# Varying an antibody against a Ligilactobacillus head-tail adaptor protein

The target, the head-tail adaptor protein or possibly one domain of it: MVKGLNPARMRKRADFGRLASIGKVNPNTGKAIQGFVADFSIWYGDYTLTLSQRLAYHGLDESLARVIFIRHNTKVTEMYKVQLEGKLYDIQEIQADDGLTADGFDLIALKKVKISGK

The starting antibody Fv: VH: QVQLQQSGPRLVRPSQTLSLTCAISGDSVTSDFYQWSWIRQSPSRGLEWLGRTTSDDEPSDDYAVSVKSRITVNPDTSRNQFTLQLNSVTPEDTALYYCARHRFGDDDGINAFKYWGQGTLVTVSS VL: QSALTQPASVSGSPGQSITISCTGTSSDIGSFNDVSWYQQHPDKAPKVLLYEVSKRPSGVSSRFSGSKSGNTASLTISGLQAEDQADYHCSSYAGGNKYVFGGGTKLTVL

Backbone model:
């Protein structure tokens, strides 16, 4: 439930997109440089989890980084990567508004992008 | 009425720090809807956004990539102003420097750089 | 090199319409609908003419209009007047809460 959220706190943009070629080439190897390519942006505000909410999300994995709220928007799906203030996140969960009002908000749980390395 | 008044030296030697100040009247540097930025203008580069007041512990995205290793933009709430510090300047930093206010909001406001300072021509020369 | 490309100069006669283009990459302009246009007379700070592609602040003449298709935004000035002689700059949101500008266009009214 997102009752009582203040839209004035939505002062920055969340960029939604994908990892793809950015059109640049590593001059040493000739290979395409991969990076975040935004498809669109939406104003967002930060949402502070209670301790019990944070524990319910984390389980054994401490990868949950942030929860944000946006105005209800059906274009946002869990397929997107999200850039906030230059940092990249995966969508863990979207708690969409129930559609009772035109001004509903969605909550988006974000986790850090894990570096796969080996 | 919102007004931005700039001050600072007009001549800076190479390798020194360029420091400018933008005083705000008719608004607050801590306003919820505004970004306070520095923008410079040169014949070779036109207008170039440099950065904005920092709001977080991690300011890396508050600055343009081209200058982020050398720039700091700080608010001063007690004087209702914000500053530019650009370290290790070269003659390529010679430009007309503006402070400006950008509005942010998912509403009917004018989301643009609507208010600008008067401009300060800074020459970097030995 | 500016992130957005504008023609260096354009010219027109009084009463004509002219169009100034502003082109960039998808990441610098194409993915977003947040382009602004600024008019700058000599020795003056820029003045916003349009924002969010085509929105006009109150007090700005309806002779100024804007559009965007793909990676190119356009400013059109209809009914050209001598006072329109100025520099014109485009700007776009470029992701990551950052902005980019074009190199500017000098409009001459002949």
């Amino acid at each position: 439930m997102v009752k009582g959220l203040n839209p004035a706190r939505m002062r920055k943009r969340a960029d939604f997109g994908r990892l793809a070629s950015i059109g640049k080439v590593n001059p040493n190897t000739g290979k395409a440089i991969q990076g975040f390519v935004a498809d669109f942006s939406i104003w967002y505000g930060d949402y502070t989890l209670t301790l019990s909410q944070r524990l319910a999300y984390h389980g054994l994995d401490e990868s949950l980084a942030r929860v944000i709220f946006i105005r209800h928007n059906t274009k946002v799906t869990e397929m997107y990567k999200v850039q906030l203030e230059g940092k990249l996140y995966d969508i863990q969960e979207i708690q969409a508004d129930d559609g009772l009002t035109a001004d509903g908000f969605d909550l988006i749980a974000l986790k850090k992008v894990k570096i796969s390395g080996k | 009425q919102v007004q931005l008044q700039q001050s600072g030296p007009r001549l800076v030697r190479p390798s020194q720090t360029l420091s400018l100040t933008c005083a705000i009247s008719g608004d607050s540097v801590t306003s919820d809807f505004y970004q306070w930025s520095w923008i410079r203008q040169s014949p070779s580069r036109g207008l170039e956004w440099l950065g904005r007041t920092t709001s977080d512990d991690e300011p890396s995205d508050d600055y343009a990539v081209s200058v982020k290793s050398r720039i700091t933009v700080n608010p001063d709430t007690s004087r209702n102003q914000f500053t530019l510090q650009l370290n290790s300047v070269t003659p390529e930093d010679t430009a007309l420097y503006y402070c400006a206010r950008h509005r942010f909001g998912d509403d009917d406001g004018i989301n643009a750089f609507k208010y600008w300072g008067q401009g300060t021509l800074v020459t970097v020369s030995s | 090199q500016s992130a957005l490309t504008q023609p260096a100069s354009v010219s027109g006669s009084p009463g004509q319409s002219i169009t100034i283009s502003c082109t960039g990459t998808s990441s610098d302009i194409g993915s977003f609908n947040d382009v602004s246009w600024y008019q700058q007379h000599p020795d003056k700070a820029p003045k916003v003419l349009l924002y969010e592609v085509s929105k006009r602040p109150s007090g700005v003449s309806s002779r100024f209009s804007g559009s965007k298709s793909g990676n190119t935004a356009s400013l059109t000035i209809s009914g050209l007047q001598a006072e329109d002689q100025a520099d014109y700059h485009c700007s776009s949101y470029a992701g990551g809460n950052k902005y980019v500008f074009g190199g500017g266009t000098k409009l001459t009214v002949l």

The site lay mostly on target strands, including K12, R13, D15, A38 to W43 and R71, with helix residue A8 and loop residues R11 and E85 alongside. Target residues carry no prefix, while H: and L: mark the antibody's heavy and light chains, each numbered sequentially. All structures came from modelling, and all effects on binding were computed, not measured. Each design was compared with the working design, the best up to that point.

## 1. L:G95A

L:G95, in CDR-L3, only grazed D15 and Q83. Adding a methyl group had a negative predicted effect, and the antibody could no longer be placed confidently. So little contact explains little, though the loop may need glycine's backbone freedom.

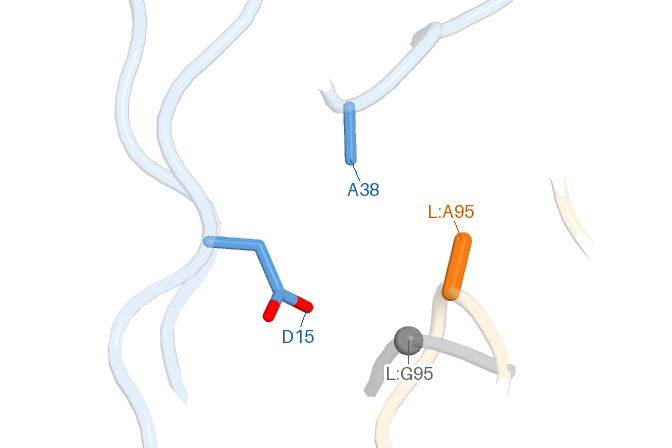
L:G95A overlaid on the earlier pose near D15 and A38, with the old residue gray, the new orange and the target blue. Only one of the repeated predictions is pictured each time, with dashes for its possible hydrogen bonds; the text goes by what most predictions agree on, which may be fewer bonds.

## 2. L:S31G

L:S31, in CDR-L1, hydrogen-bonded to the A38 backbone and rested against D39. Glycine brought a predicted loss and an uncertain pose. Removing the serine side chain probably cost that hydrogen bond and loosened the loop.

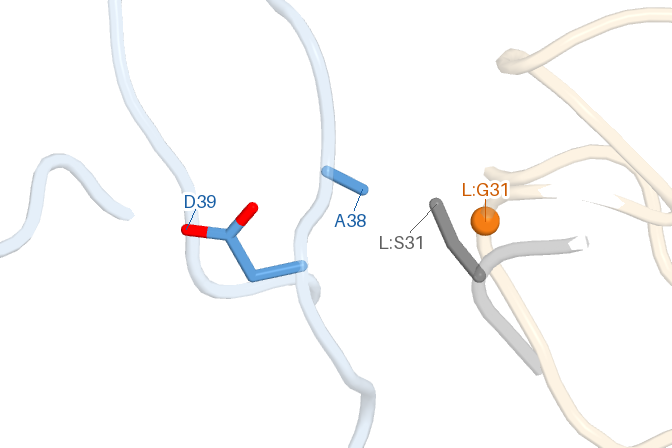
L:S31G beside target A38 and D39.

## 3. H:D106W and L:G96E

H:D106, in CDR-H3, lay against W43 and formed a salt bridge with R71, while the backbone of L:G96, in CDR-L3, hydrogen-bonded to D15. Together the mutations gave a predicted loss, and no reliable complex emerged. Tryptophan cannot keep the salt bridge, and glutamate might repel D15, so either could be responsible.

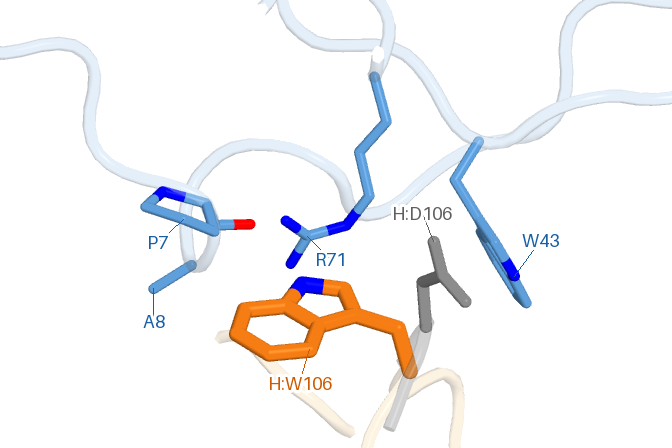
H:D106W overlaid on the earlier pose, with P7, A8, W43 and R71.

## 4. L:G96Y

Here the glycine whose backbone bonded to D15 was changed alone. The predicted effect was negative, with the binding mode unresolved. Tyrosine and the earlier glutamate differ chemically, but both add bulk and restrict the backbone, which may disturb this turn.

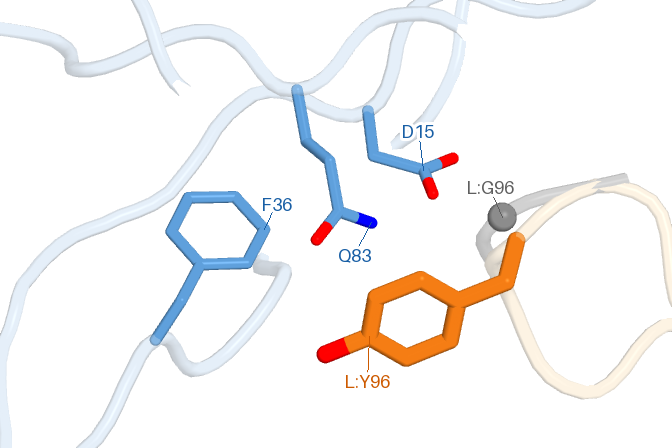
L:G96Y with target D15, F36 and Q83.

## 5. H:G105A

H:G105, in CDR-H3, made only glancing contact with W43. A predicted loss followed, without a dependable pose. The contact alone does not account for this; glycine may allow a bend that positions its neighbours.

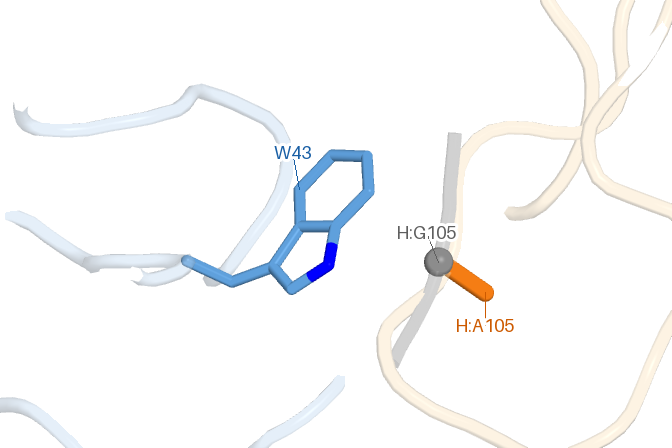
H:G105A next to target W43.

## 6. H:G105P and L:Y93L

The same glycine changed together with L:Y93, a CDR-L3 residue that leaned on R13 and hydrogen-bonded to D15. The pair's predicted effect was negative, and placement was uncertain. Proline constrains the backbone and leucine lacks tyrosine's ring and hydroxyl, but their contributions could not be separated.

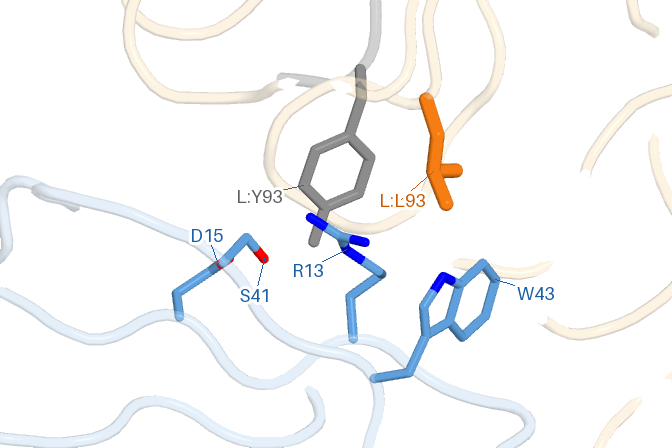
L:Y93L with target R13, D15, S41 and W43.

## 7. H:S55I

H:S55, in CDR-H2, had no consistent contact with the target. Isoleucine produced a predicted gain and entered the working design.

H:I55 made no lasting contact either, but the interface shifted elsewhere. H:D62 gained a salt bridge with K12, H:N111 hydrogen-bonded to R13, and L:F32 reached D15. Meanwhile H:D106 lost its salt bridge with R71, and L:S31 left D39. The benefit was probably indirect, perhaps from the branched hydrophobic side chain settling the loop.

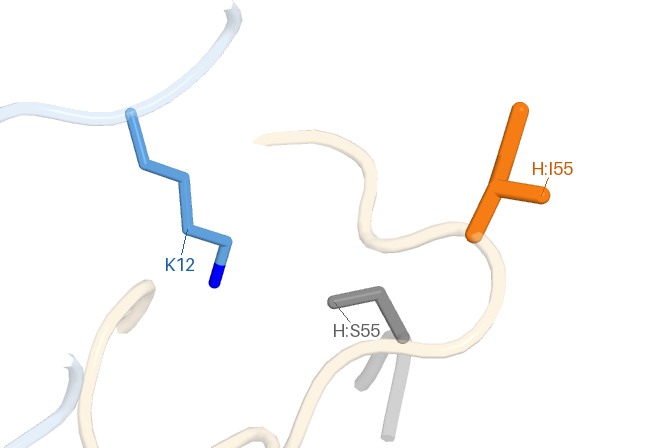
H:S55I shown with target K12.

## 8. L:Y93W

In the new working design, L:Y93 touched R13, D15 and S41 and still hydrogen-bonded to D15. Tryptophan caused a large predicted loss, leaving no trustworthy pose. Its larger ring system, lacking the hydroxyl, probably could not reproduce tyrosine's fit.

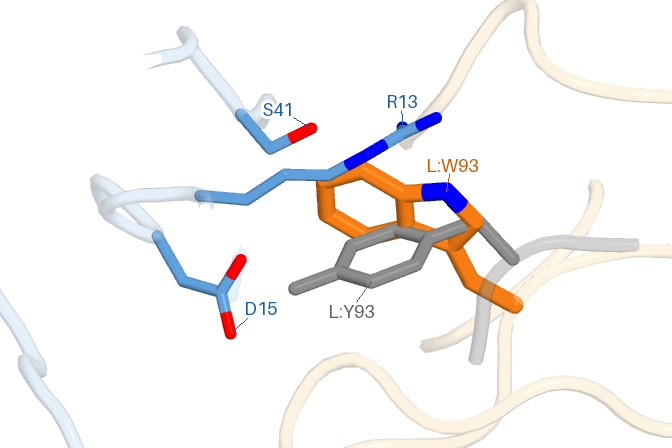
L:Y93W overlaid on the earlier pose, with R13, D15 and S41.

## 9. H:F104E

H:F104, in CDR-H3, nestled against M10, R11 and W43. The predicted effect of glutamate was strongly negative, and the interface became ill-defined. Although R11 offered an opposite charge, this spot seemed to need a broad nonpolar surface against the methionine and tryptophan.

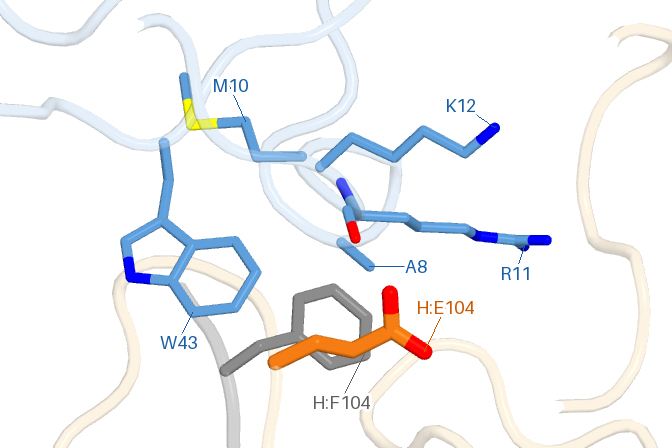
H:F104E among target A8, M10, R11, K12 and W43.

## 10. L:F32L

L:F32, in CDR-L1, spread across D15, A38, F40 and S41. Leucine led to a large predicted loss, with no convincing placement. Hydrophobicity alone was apparently insufficient, and a flat ring may cover these strands better than a branched chain.

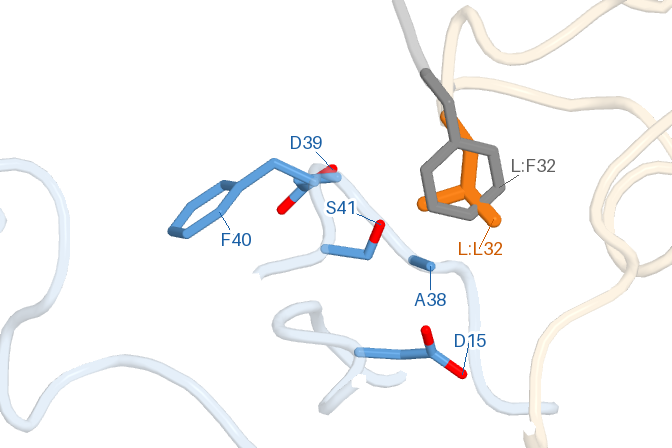
L:F32L with target D15, A38, D39, F40 and S41.

## 11. L:Y93F

This mutation kept the ring that met R13, D15 and S41, removing only the hydroxyl. The predicted loss was large, and new contacts could not be assigned. So small a change points to the hydroxyl's bond with D15, a reading consistent with leucine and tryptophan here.

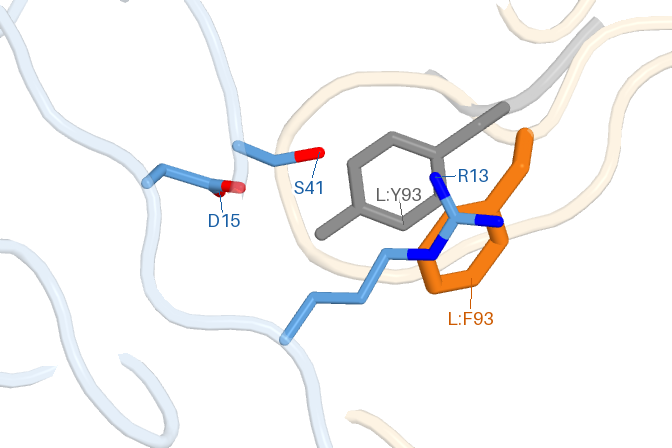
L:Y93F overlaid on the earlier pose beside R13, D15 and S41.

## 12. H:F104G

Glycine removed the side chain lying against M10, R11 and W43. The predicted effect was strongly negative, again without a settled pose. Because glycine adds no charge, lost ring packing is the simplest explanation shared with glutamate.

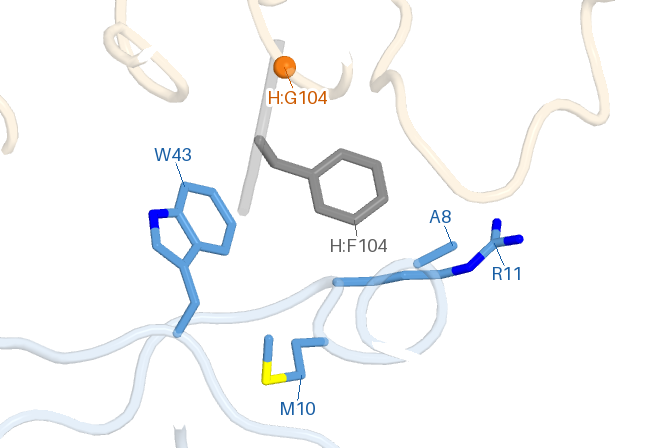
H:F104G overlaid on the earlier pose, with A8, M10, R11 and W43.

## 13. H:P59D

H:P59, in CDR-H2, did not reliably touch the target. Aspartate yielded a predicted gain and joined H:S55I in the working design.

H:D59 formed a salt bridge with R11, although it also approached the like-charged D46. Nearby, H:D56 met R11, and H:S60 hydrogen-bonded to K12 through both backbone and side chain. An acid plausibly suited this basic stretch, and removing proline may have let the loop adjust.

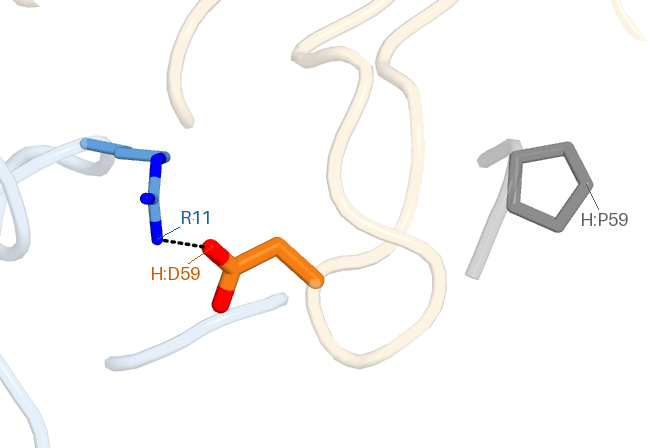
H:P59D near R11, with the earlier antibody overlaid on the new pose.

## 14. H:H102F and H:K114D

Within CDR-H3, H:H102 just brushed W43, and H:K114 had no persistent target contact. The combined predicted effect was positive, so both mutations were carried forward.

H:F102 packed against W43, while H:D114 still lacked a steady partner. The backbones of H:S31 and H:Y34 gained hydrogen bonds to R11, and H:D59 now paired with K12. H:F33 lost contact with P7 and A8, as did H:D56 with R11. Better aromatic packing is a plausible reason, but neither mutation was tested alone, and the charge reversal may have contributed.

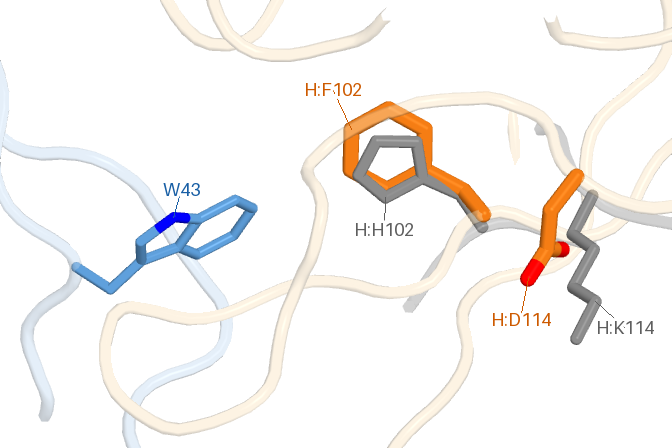
H:H102F and H:K114D shown with target W43.

## 15. H:D59G and L:F32T

H:D59 formed its salt bridge with K12 close to the acidic E85, and L:F32 covered D15, A38, F40 and S41. Replacing both gave a large predicted loss and no credible pose. Losing the ring could have sufficed, given the leucine result, but the missing charge may also have mattered.

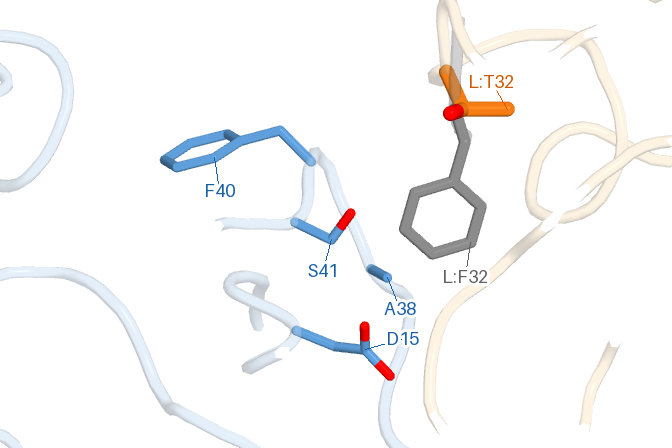
L:F32T overlaid on the earlier pose, with D15, A38, F40 and S41.

## 16. L:F32H and L:Y99W

L:F32 covered that same patch, while L:Y99, in CDR-L3, hydrogen-bonded to R13. The predicted effect was strongly negative.

L:H32 kept contact with F40 and hydrogen-bonded to S41, but no longer packed against D15 or A38. L:W99 scarcely reached R13, and H:D106 gained contact with I42. The new interactions apparently failed to repay the lost ones, though neither mutation can be blamed alone.

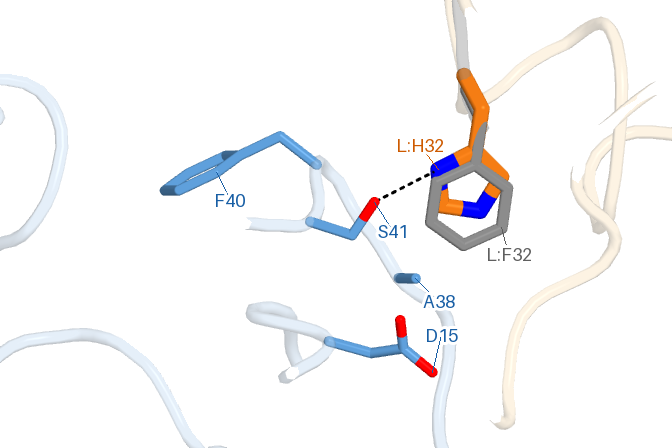
L:F32H beside target D15, A38, F40 and S41.

## What this target wants from a binder

Design 14 was the best overall, with a large predicted gain over the start. It carried H:S55I, H:P59D, H:H102F and H:K114D.

Its sequence: VH: QVQLQQSGPRLVRPSQTLSLTCAISGDSVTSDFYQWSWIRQSPSRGLEWLGRTTIDDEDSDDYAVSVKSRITVNPDTSRNQFTLQLNSVTPEDTALYYCARFRFGDDDGINAFDYWGQGTLVTVSS VL: QSALTQPASVSGSPGQSITISCTGTSSDIGSFNDVSWYQQHPDKAPKVLLYEVSKRPSGVSSRFSGSKSGNTASLTISGLQAEDQADYHCSSYAGGNKYVFGGGTKLTVL

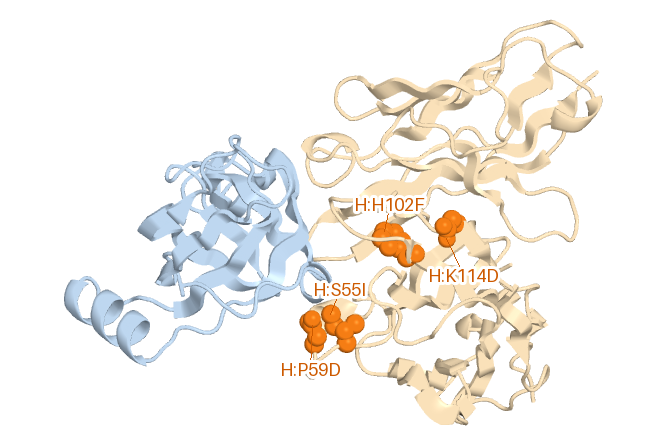
The final complex, with the target pale blue, the antibody pale orange and the side chains that differ from the start as orange spheres.

The predictions favored aromatic side chains along the target's strands: phenylalanine at H:104 against R11 and W43, phenylalanine at L:32 over the F40 patch, and tyrosine at L:93 bonding to D15. Phenylalanine at H:102 added packing on W43, though it was assessed only alongside aspartate at H:114.

Around these rings, the favored design met basic residues with acids, pairing H:D59 with K12, L:D34 with R13 and H:D107 with R71. The last two were modelled contacts never tested by mutation. The predictions also preferred serine at L:31 for its bond to the A38 backbone, and isoleucine at H:55, apparently for indirect support.

They argued against replacing the glycines at L:95, L:96 and H:105, stripping the ring from H:104, or making even conservative swaps at L:32 and L:93.